Q: What surface does this minibinder cover on its target, an archaeal alanine--tRNA ligase, possibly just one domain of it?

The target sequence is: MHLRTSGGGSGGAVERDGVRYIILEGSGDLRNLQGMAAELTRDASQPTVAVLGSRDDGGKLLVSLTEDSLASERHEASEVLSAISGHIGGSGGGSPTIAQGGGSNPDGLDAALAAARTHLGLD

The starting binder, 89 residues long, is: SITRSFANGGFSISVTMPDGVKIEVFVFNFKDADGDPVLAIVVRIDGLPALQFVIKKTEKVRVVENDDYKVTLTPDFDNETVDIKIEEQ

Modelled complex:
Amino acid sequence: MHLRTSGGGSGGAVERDGVRYIILEGSGDLRNLQGMAAELTRDASQPTVAVLGSRDDGGKLLVSLTEDSLASERHEASEVLSAISGHIGGSGGGSPTIAQGGGSNPDGLDAALAAARTHLGLD
Amino acid sequence: SITRSFANGGFSISVTMPDGVKIEVFVFNFKDADGDPVLAIVVRIDGLPALQFVIKKTEKVRVVENDDYKVTLTPDFDNETVDIKIEEQ
């Protein structure tokens, strides 16, 4: 009884060893990124790492992991954020499962998201 | 059907069907690697794993369905709106 869609594939998600990785730039403020990340990482049956960024109100980054799952066993949100936040000229913090930061260089967002892919072993 | 704007980042809707099943659609205004606008969508039916996908600006309509329900999303990226229709089948 699974949902299916008429459109194309996963929509930018990469699955590796039982963990789904979603790395996207969003529109809007940090609250919008938090809302999306919460829905993406909600289900322990679908372990997920989400890295979301925005340049609409300065450079913003959010890293979220599904709690109590392969995602949170394999990765730490604060470590991923630390590896990429320098690209937007900033810093941030959080917990092992959710971390966020901001910076003065929103033009570095593409580089930050590319660095996230490299840190997570996706390229 | 319901039409909503995603200009300010996104929204969600929730419909409880006559049989008591809740269907939620989350819409997020995102960009792909080329900087083109996309909608990141999550569809959740109570008791089932969520389906996540992206709608690109070149798509006129997207259908999400199972044997019992059909969700039709019709984006208008020029006006930054999407029409969402939820129906039994």

A: The binder's strands cover a helical face bearing Met36, Glu39 and Leu40, the neighbouring strand around Leu24, and the target's N-terminal stretch. All structures and binding outcomes here are computed, and none is measured.

Q: In which direction does isoleucine in place of the binder's Phe30 push binding?

A: Downward, the prediction says. Phe30, on strand 3, rests against target Leu24, Glu25, Gly26, Met36 and Leu52. The variant has no reliable placement, suggesting that this largely hydrophobic patch needs the broad ring. Phe30 stays.

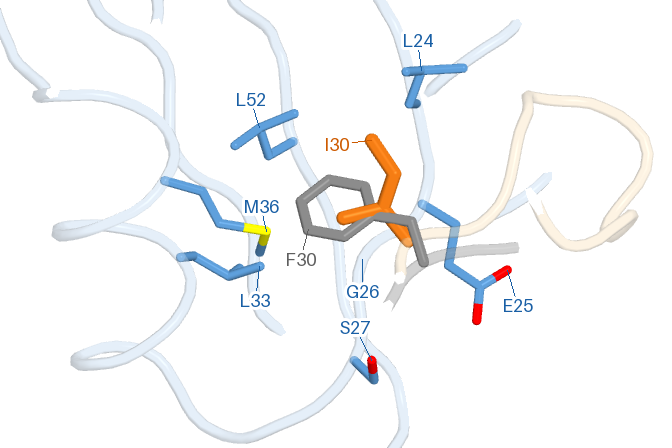
Isoleucine (orange) in place of Phe30 (gray), with target residues in blue, including Leu24, Met36 and Leu52. These views use one predicted model apiece and draw its polar contacts as dashes; the text follows the consensus of the predictions, so the two can differ.

Q: Would asparagine in place of Gln52 bind less well than the starting design?

A: No, it is predicted to bind far better, and it is carried forward. On strand 5, glutamine simply leans on target Leu40. Asparagine hydrogen-bonds to that residue's backbone and to target Gln46 and Thr48. Being one carbon shorter probably positions its amide among these partners. Binder Phe28 and Val42 also gain contact with Leu40.

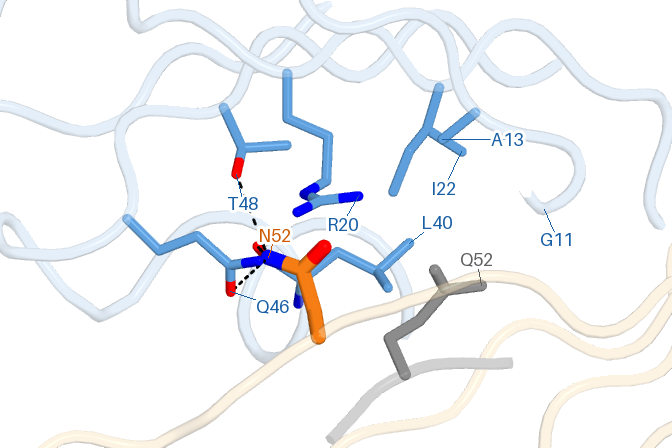
Asparagine in place of Gln52, with target Leu40, Gln46 and Thr48.

Q: Are serine in place of Ala40, isoleucine in place of Arg44 and leucine in place of Val63 likely to reinforce the interaction?

A: No, they are expected to undermine it badly, and are dropped. Strand 4 loses Arg44's salt bridge to target Glu39, strand 6 loses a backbone hydrogen bond to target Ser6, and the serine only grazes target Met36. The binder also shifts, and no single mutation can be blamed.

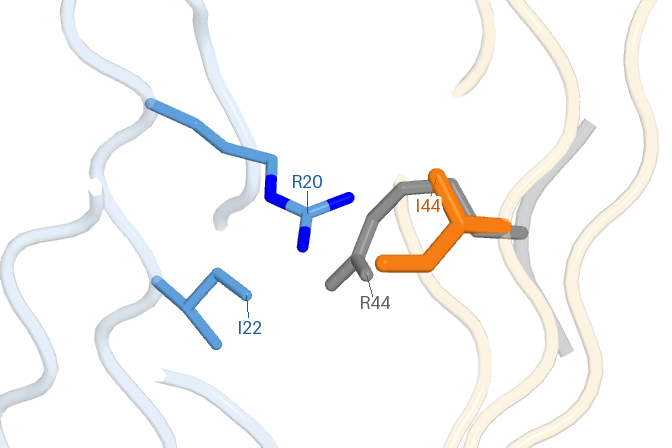
Isoleucine in place of Arg44, with target Arg20 and Ile22 and the old binder overlaid on the new pose.

Q: Do tyrosine in place of Pro49, alanine in place of Leu51 and leucine in place of Val63 improve on the best design so far?

A: No, predicted binding falls sharply. Tyrosine hydrogen-bonds to target Gln46, but where Leu51 spanned target Leu3, Arg4 and Thr5, little alanine reaches only Leu3. Binder position 63 loses its backbone bonds too, so the combination may loosen the hold on the N-terminal stretch.

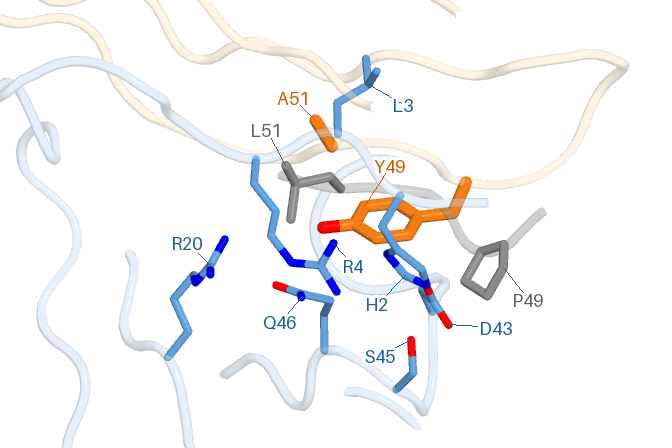
Tyrosine in place of Pro49 and alanine in place of Leu51, with target His2, Leu3 and Gln46.

Q: Which way does threonine in place of Val63 move binding?

A: Nowhere much in the prediction, so valine stays. Threonine, branched like valine, preserves the backbone bonds to target Thr5 and Ser6. Its added hydrogen bond to Ser6 brings no evident benefit.

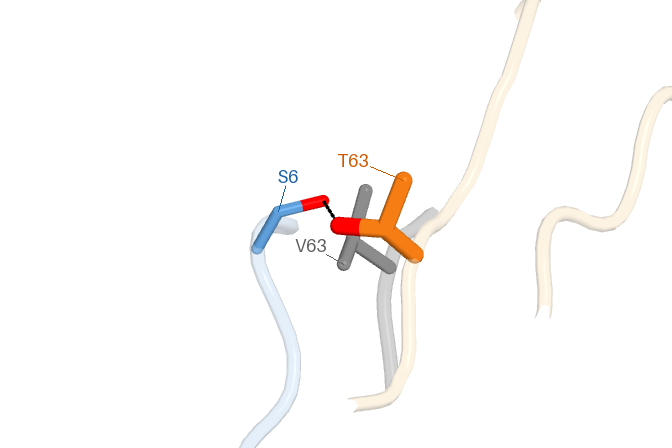
Threonine in place of Val63, with target Ser6.

Q: Would tyrosine in place of Phe28, valine in place of Leu48 and valine in place of Asn52 weaken binding?

A: Yes, greatly, as modelled, leaving no trustworthy pose. Phe28 lay against the target helix and Leu48 against target Met1. Valine cannot reproduce Asn52's side-chain hydrogen bonds, though this step cannot separate the three effects.

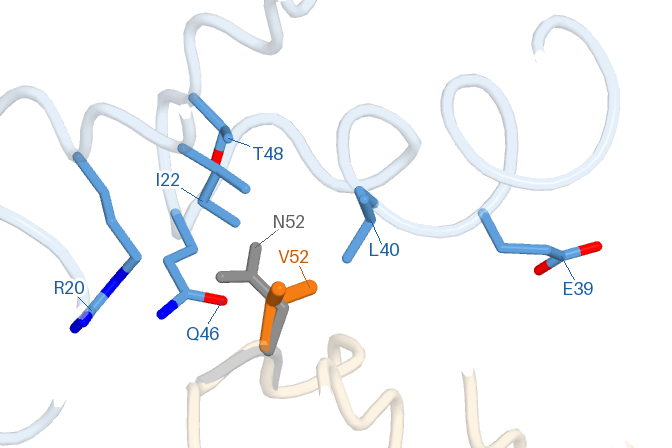
Valine in place of Asn52, overlaid on the earlier pose, with target Leu40, Gln46 and Thr48.

Q: Is threonine in place of Lys31 likely to strengthen the interaction?

A: No, it is predicted to weaken it severely. The backbone bond from strand 3 to target Glu25 survives, but lysine's packing there goes. Binder Phe26 and Phe28 also lose target Glu39 and Leu40 respectively, so the damage may be partly indirect.

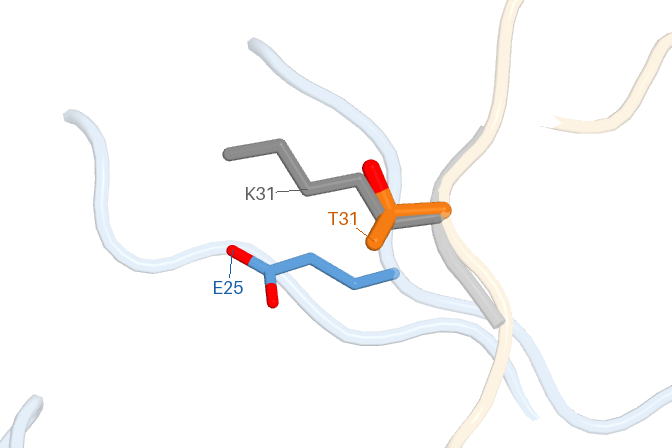
Threonine in place of Lys31, with target Glu25.

Q: Is a variant with leucine in place of Asn29, phenylalanine in place of Asn52 and glutamate in place of Lys56 an improvement?

A: No, it is a computed setback. Leucine gains a backbone bond to target Ser27, while glutamate gives up lysine's contact with target Gly11. Phenylalanine touches target Ala13, Ile22, Met36 and Leu40, but this packing may not repay the loss of asparagine's hydrogen bonds.

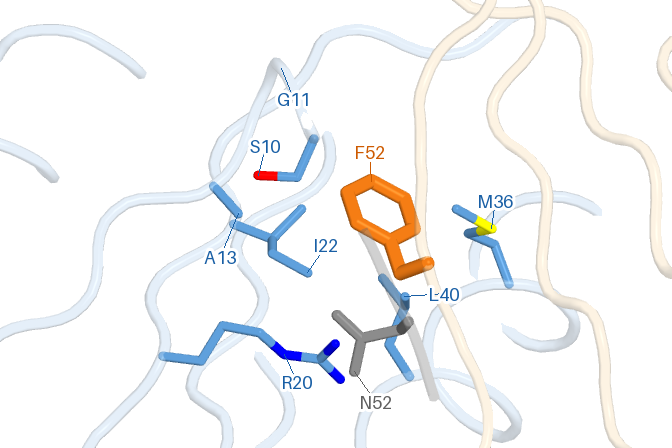
Phenylalanine in place of Asn52, with target Ala13, Ile22, Met36 and Leu40.

Q: In which direction does arginine in place of Gly9 push binding?

A: Upward in the prediction, and it joins Asn52 in the best design so far. The loop glycine hardly reached target Ser27, whereas arginine lies against both Ser27 and Asn32, apparently filling unused space.

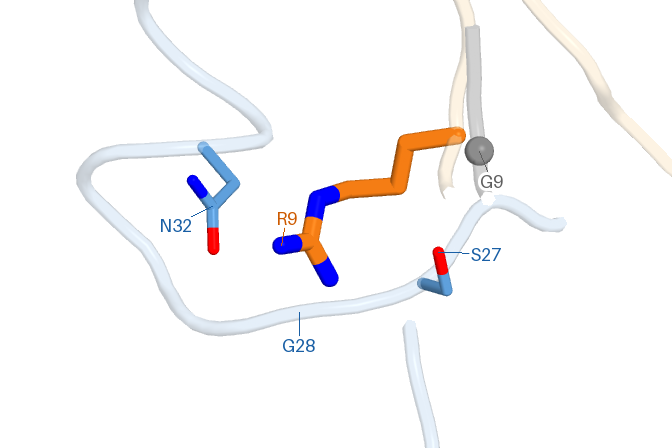
Arginine in place of Gly9, with target Ser27, Gly28 and Asn32.

Q: Would valine in place of Leu48 bind less well than that design?

A: Yes, far less well, as computed. Leu48, on strand 5, only brushed target Met1, and valine makes no lasting contact, which hardly explains such a drop. Elsewhere, binder Arg9, Phe26 and Phe28 lose contacts.

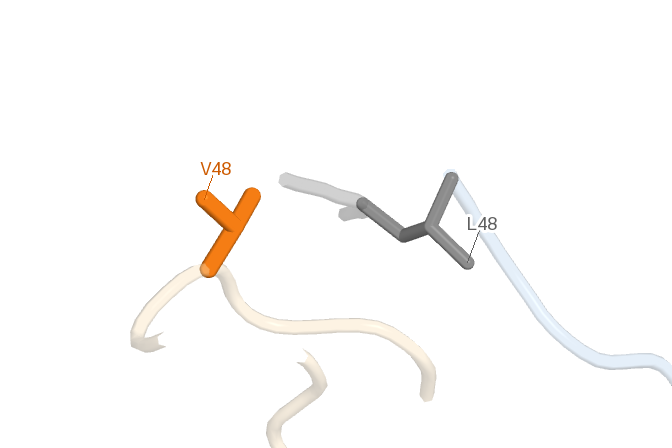
Valine in place of Leu48, with the old binder overlaid on the new pose and no target residue near enough to draw.

Q: Are leucine in place of Arg9, leucine in place of Ala33 and arginine in place of Pro49 likely to reinforce the interaction?

A: Yes, reinforcement is predicted, and all three are kept. Leu9 retains the contacts with target Ser27 and Asn32, so these seem not to need a charge. Leu33, also in a loop, meets hydrophobic target Leu113. Arg49 trades proline's contact with target Ser45 for a hydrogen bond to His2. The credit belongs to the set.

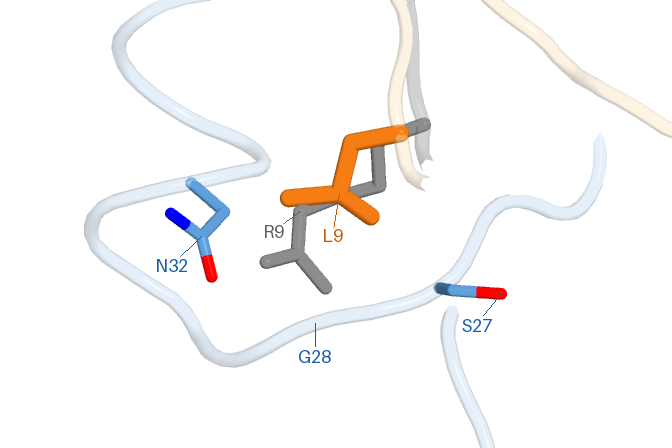
Leucine in place of Arg9, with target Ser27, Gly28 and Asn32.

Q: Is tyrosine in place of Glu65 an improvement?

A: No, it is modelled as on par, and glutamate stays. Tyrosine adds contact with target Thr5, but both make the same backbone bond from strand 6 to target Arg4, which probably matters more.

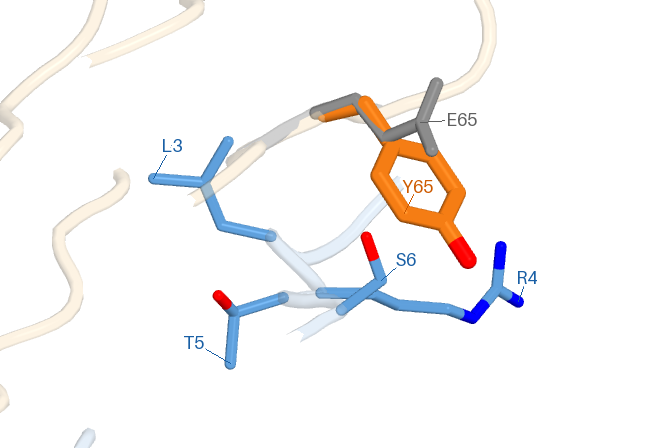
Tyrosine in place of Glu65, with target Arg4 and Thr5.

Q: Where do isoleucine in place of Arg44, arginine in place of Lys56 and glutamine in place of Glu59 send binding?

A: Steeply downward in the prediction, with no dependable placement. Arg44 formed salt bridges with target Glu39 and Asp43, while the other two touched the target's glycine-rich loop. Losing those bridges is a plausible cause, but is not isolated.

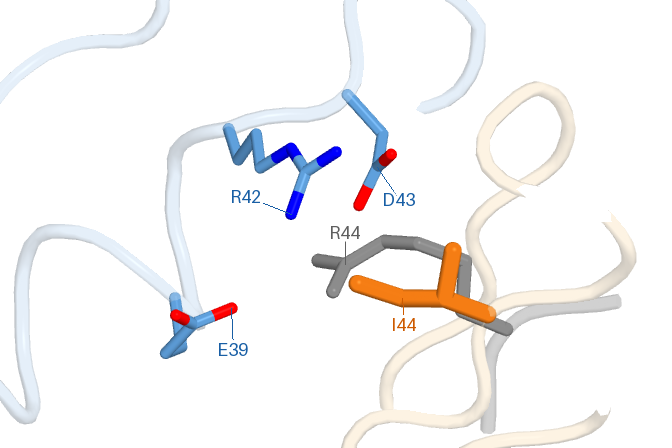
Isoleucine in place of Arg44, overlaid on the earlier pose, with target Glu39, Arg42 and Asp43.

Q: Would glutamate in place of Asn52 bind less well?

A: Yes, much less well, as predicted. It gains a salt bridge to target Arg20 but abandons the hydrogen bonds to target Thr48 and the Leu40 backbone. The site probably suits a short amide, which can donate hydrogen bonds as well as accept them.

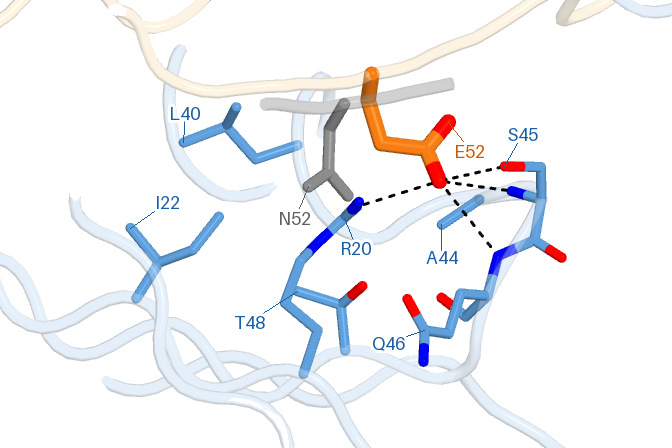
Glutamate in place of Asn52, with target Arg20, Leu40, Gln46 and Thr48.

Q: Should methionine in place of Leu9, isoleucine in place of Val38 and asparagine in place of Val63 strengthen the interaction?

A: No, they are expected to undermine it heavily. The old residues engaged target Ser27 and Asn32, Leu24, and Thr5 and Ser6 respectively. Without a credible pose for the variant, the cause is unresolved.

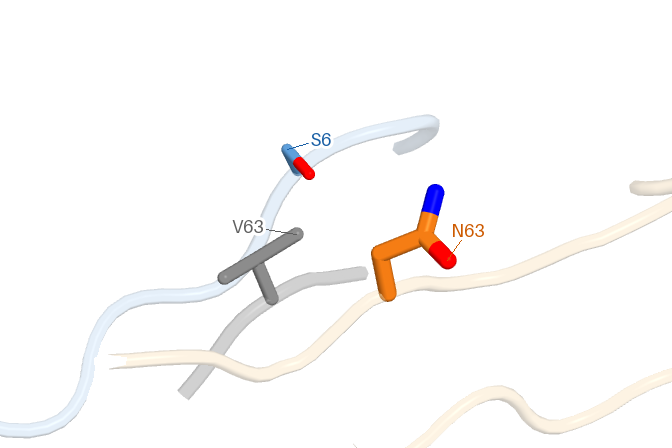
Asparagine in place of Val63, with target Ser6.

Q: Does histidine in place of Val64 improve on the best design so far?

A: No, predicted binding declines. Histidine keeps valine's contact from strand 6 to target Leu3 and adds a hydrogen bond to target Thr5. Binder Ala40 and Leu51 lose contacts, however, so the larger ring may disturb the fit.

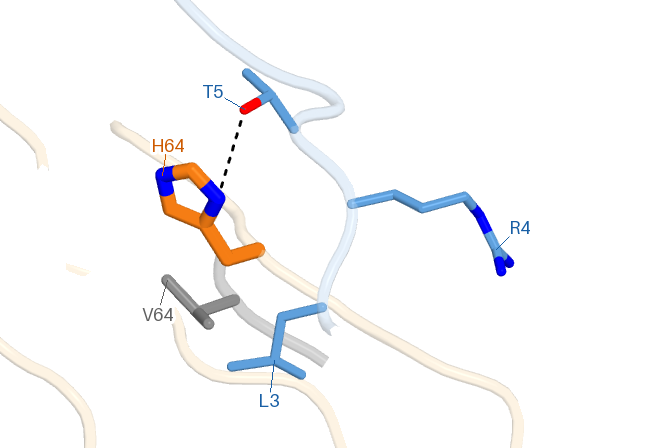
Histidine in place of Val64, with target Leu3, Arg4 and Thr5.

Q: Which way do leucine in place of Ile45, lysine in place of Ala50 and leucine in place of Arg62 push binding?

A: Computed binding stays about level, and they are not kept. The leucines forfeit contacts with target Leu3 and Gly7, and lysine sits near like-charged target Arg20. Binder Leu51 swaps the N-terminal stretch for target Asp43 and Gln46, perhaps compensating.

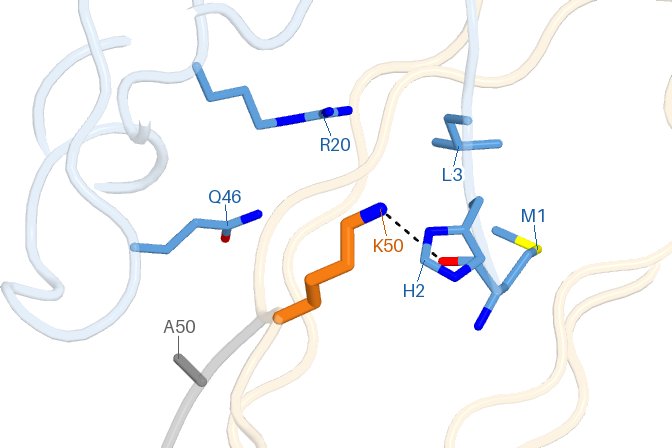
Lysine in place of Ala50, with target Arg20 and Gln46 and the old binder overlaid on the new pose.

Q: Would lysine in place of Arg44 bind less well?

A: No, about as well in the prediction, and arginine stays. Lysine keeps the salt bridge to target Glu39 while losing the one to Asp43, suggesting that a positive charge near Glu39 suffices.

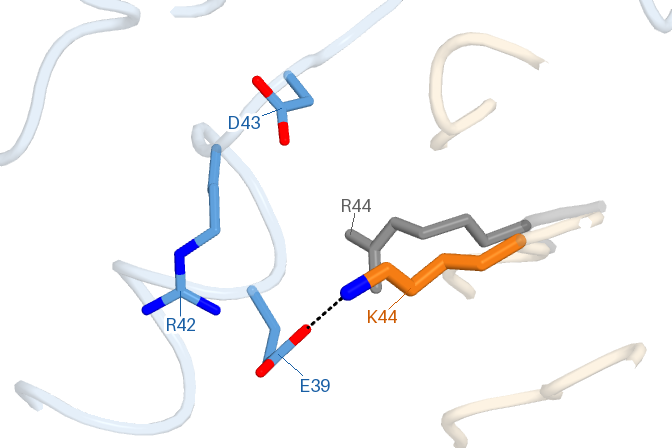
Lysine in place of Arg44, with target Glu39, Arg42 and Asp43.

Q: Which design is best overall?

A: The one carrying Leu9, Leu33, Arg49 and Asn52. It is predicted to bind far better than the start, with a confidently modelled interface.

Its sequence is: SITRSFANLGFSISVTMPDGVKIEVFVFNFKDLDGDPVLAIVVRIDGLRALNFVIKKTEKVRVVENDDYKVTLTPDFDNETVDIKIEEQ

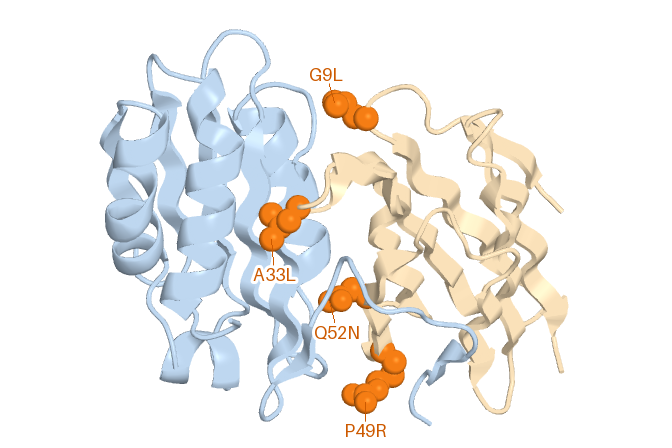
The whole final complex, with the target pale blue, the binder pale orange and side chains that differ from the start as orange spheres.

Q: What does this target want from a binder?

A: The predictions favor a hydrophobic centre, with binder Phe28 and Phe30 covering target Leu24, Met36 and Leu40. Beside it, they favor a short, neutral amide at binder position 52, bonding to target Arg20, Leu40, Gln46 and Thr48. On the binder's side, they also appear to favor a positive charge at 44, arginine or leucine at 9, and Leu33 and Arg49 together with Leu9. Strand 6 pairs with the target through its backbone, accepting valine or threonine at 63 and preferring valine to histidine at 64.

They disfavor isoleucine at 30, threonine at 31, valine at 48 and glutamate at 52. An extra hydrogen bond or salt bridge does not by itself improve predicted binding, especially when existing contacts are lost along the way.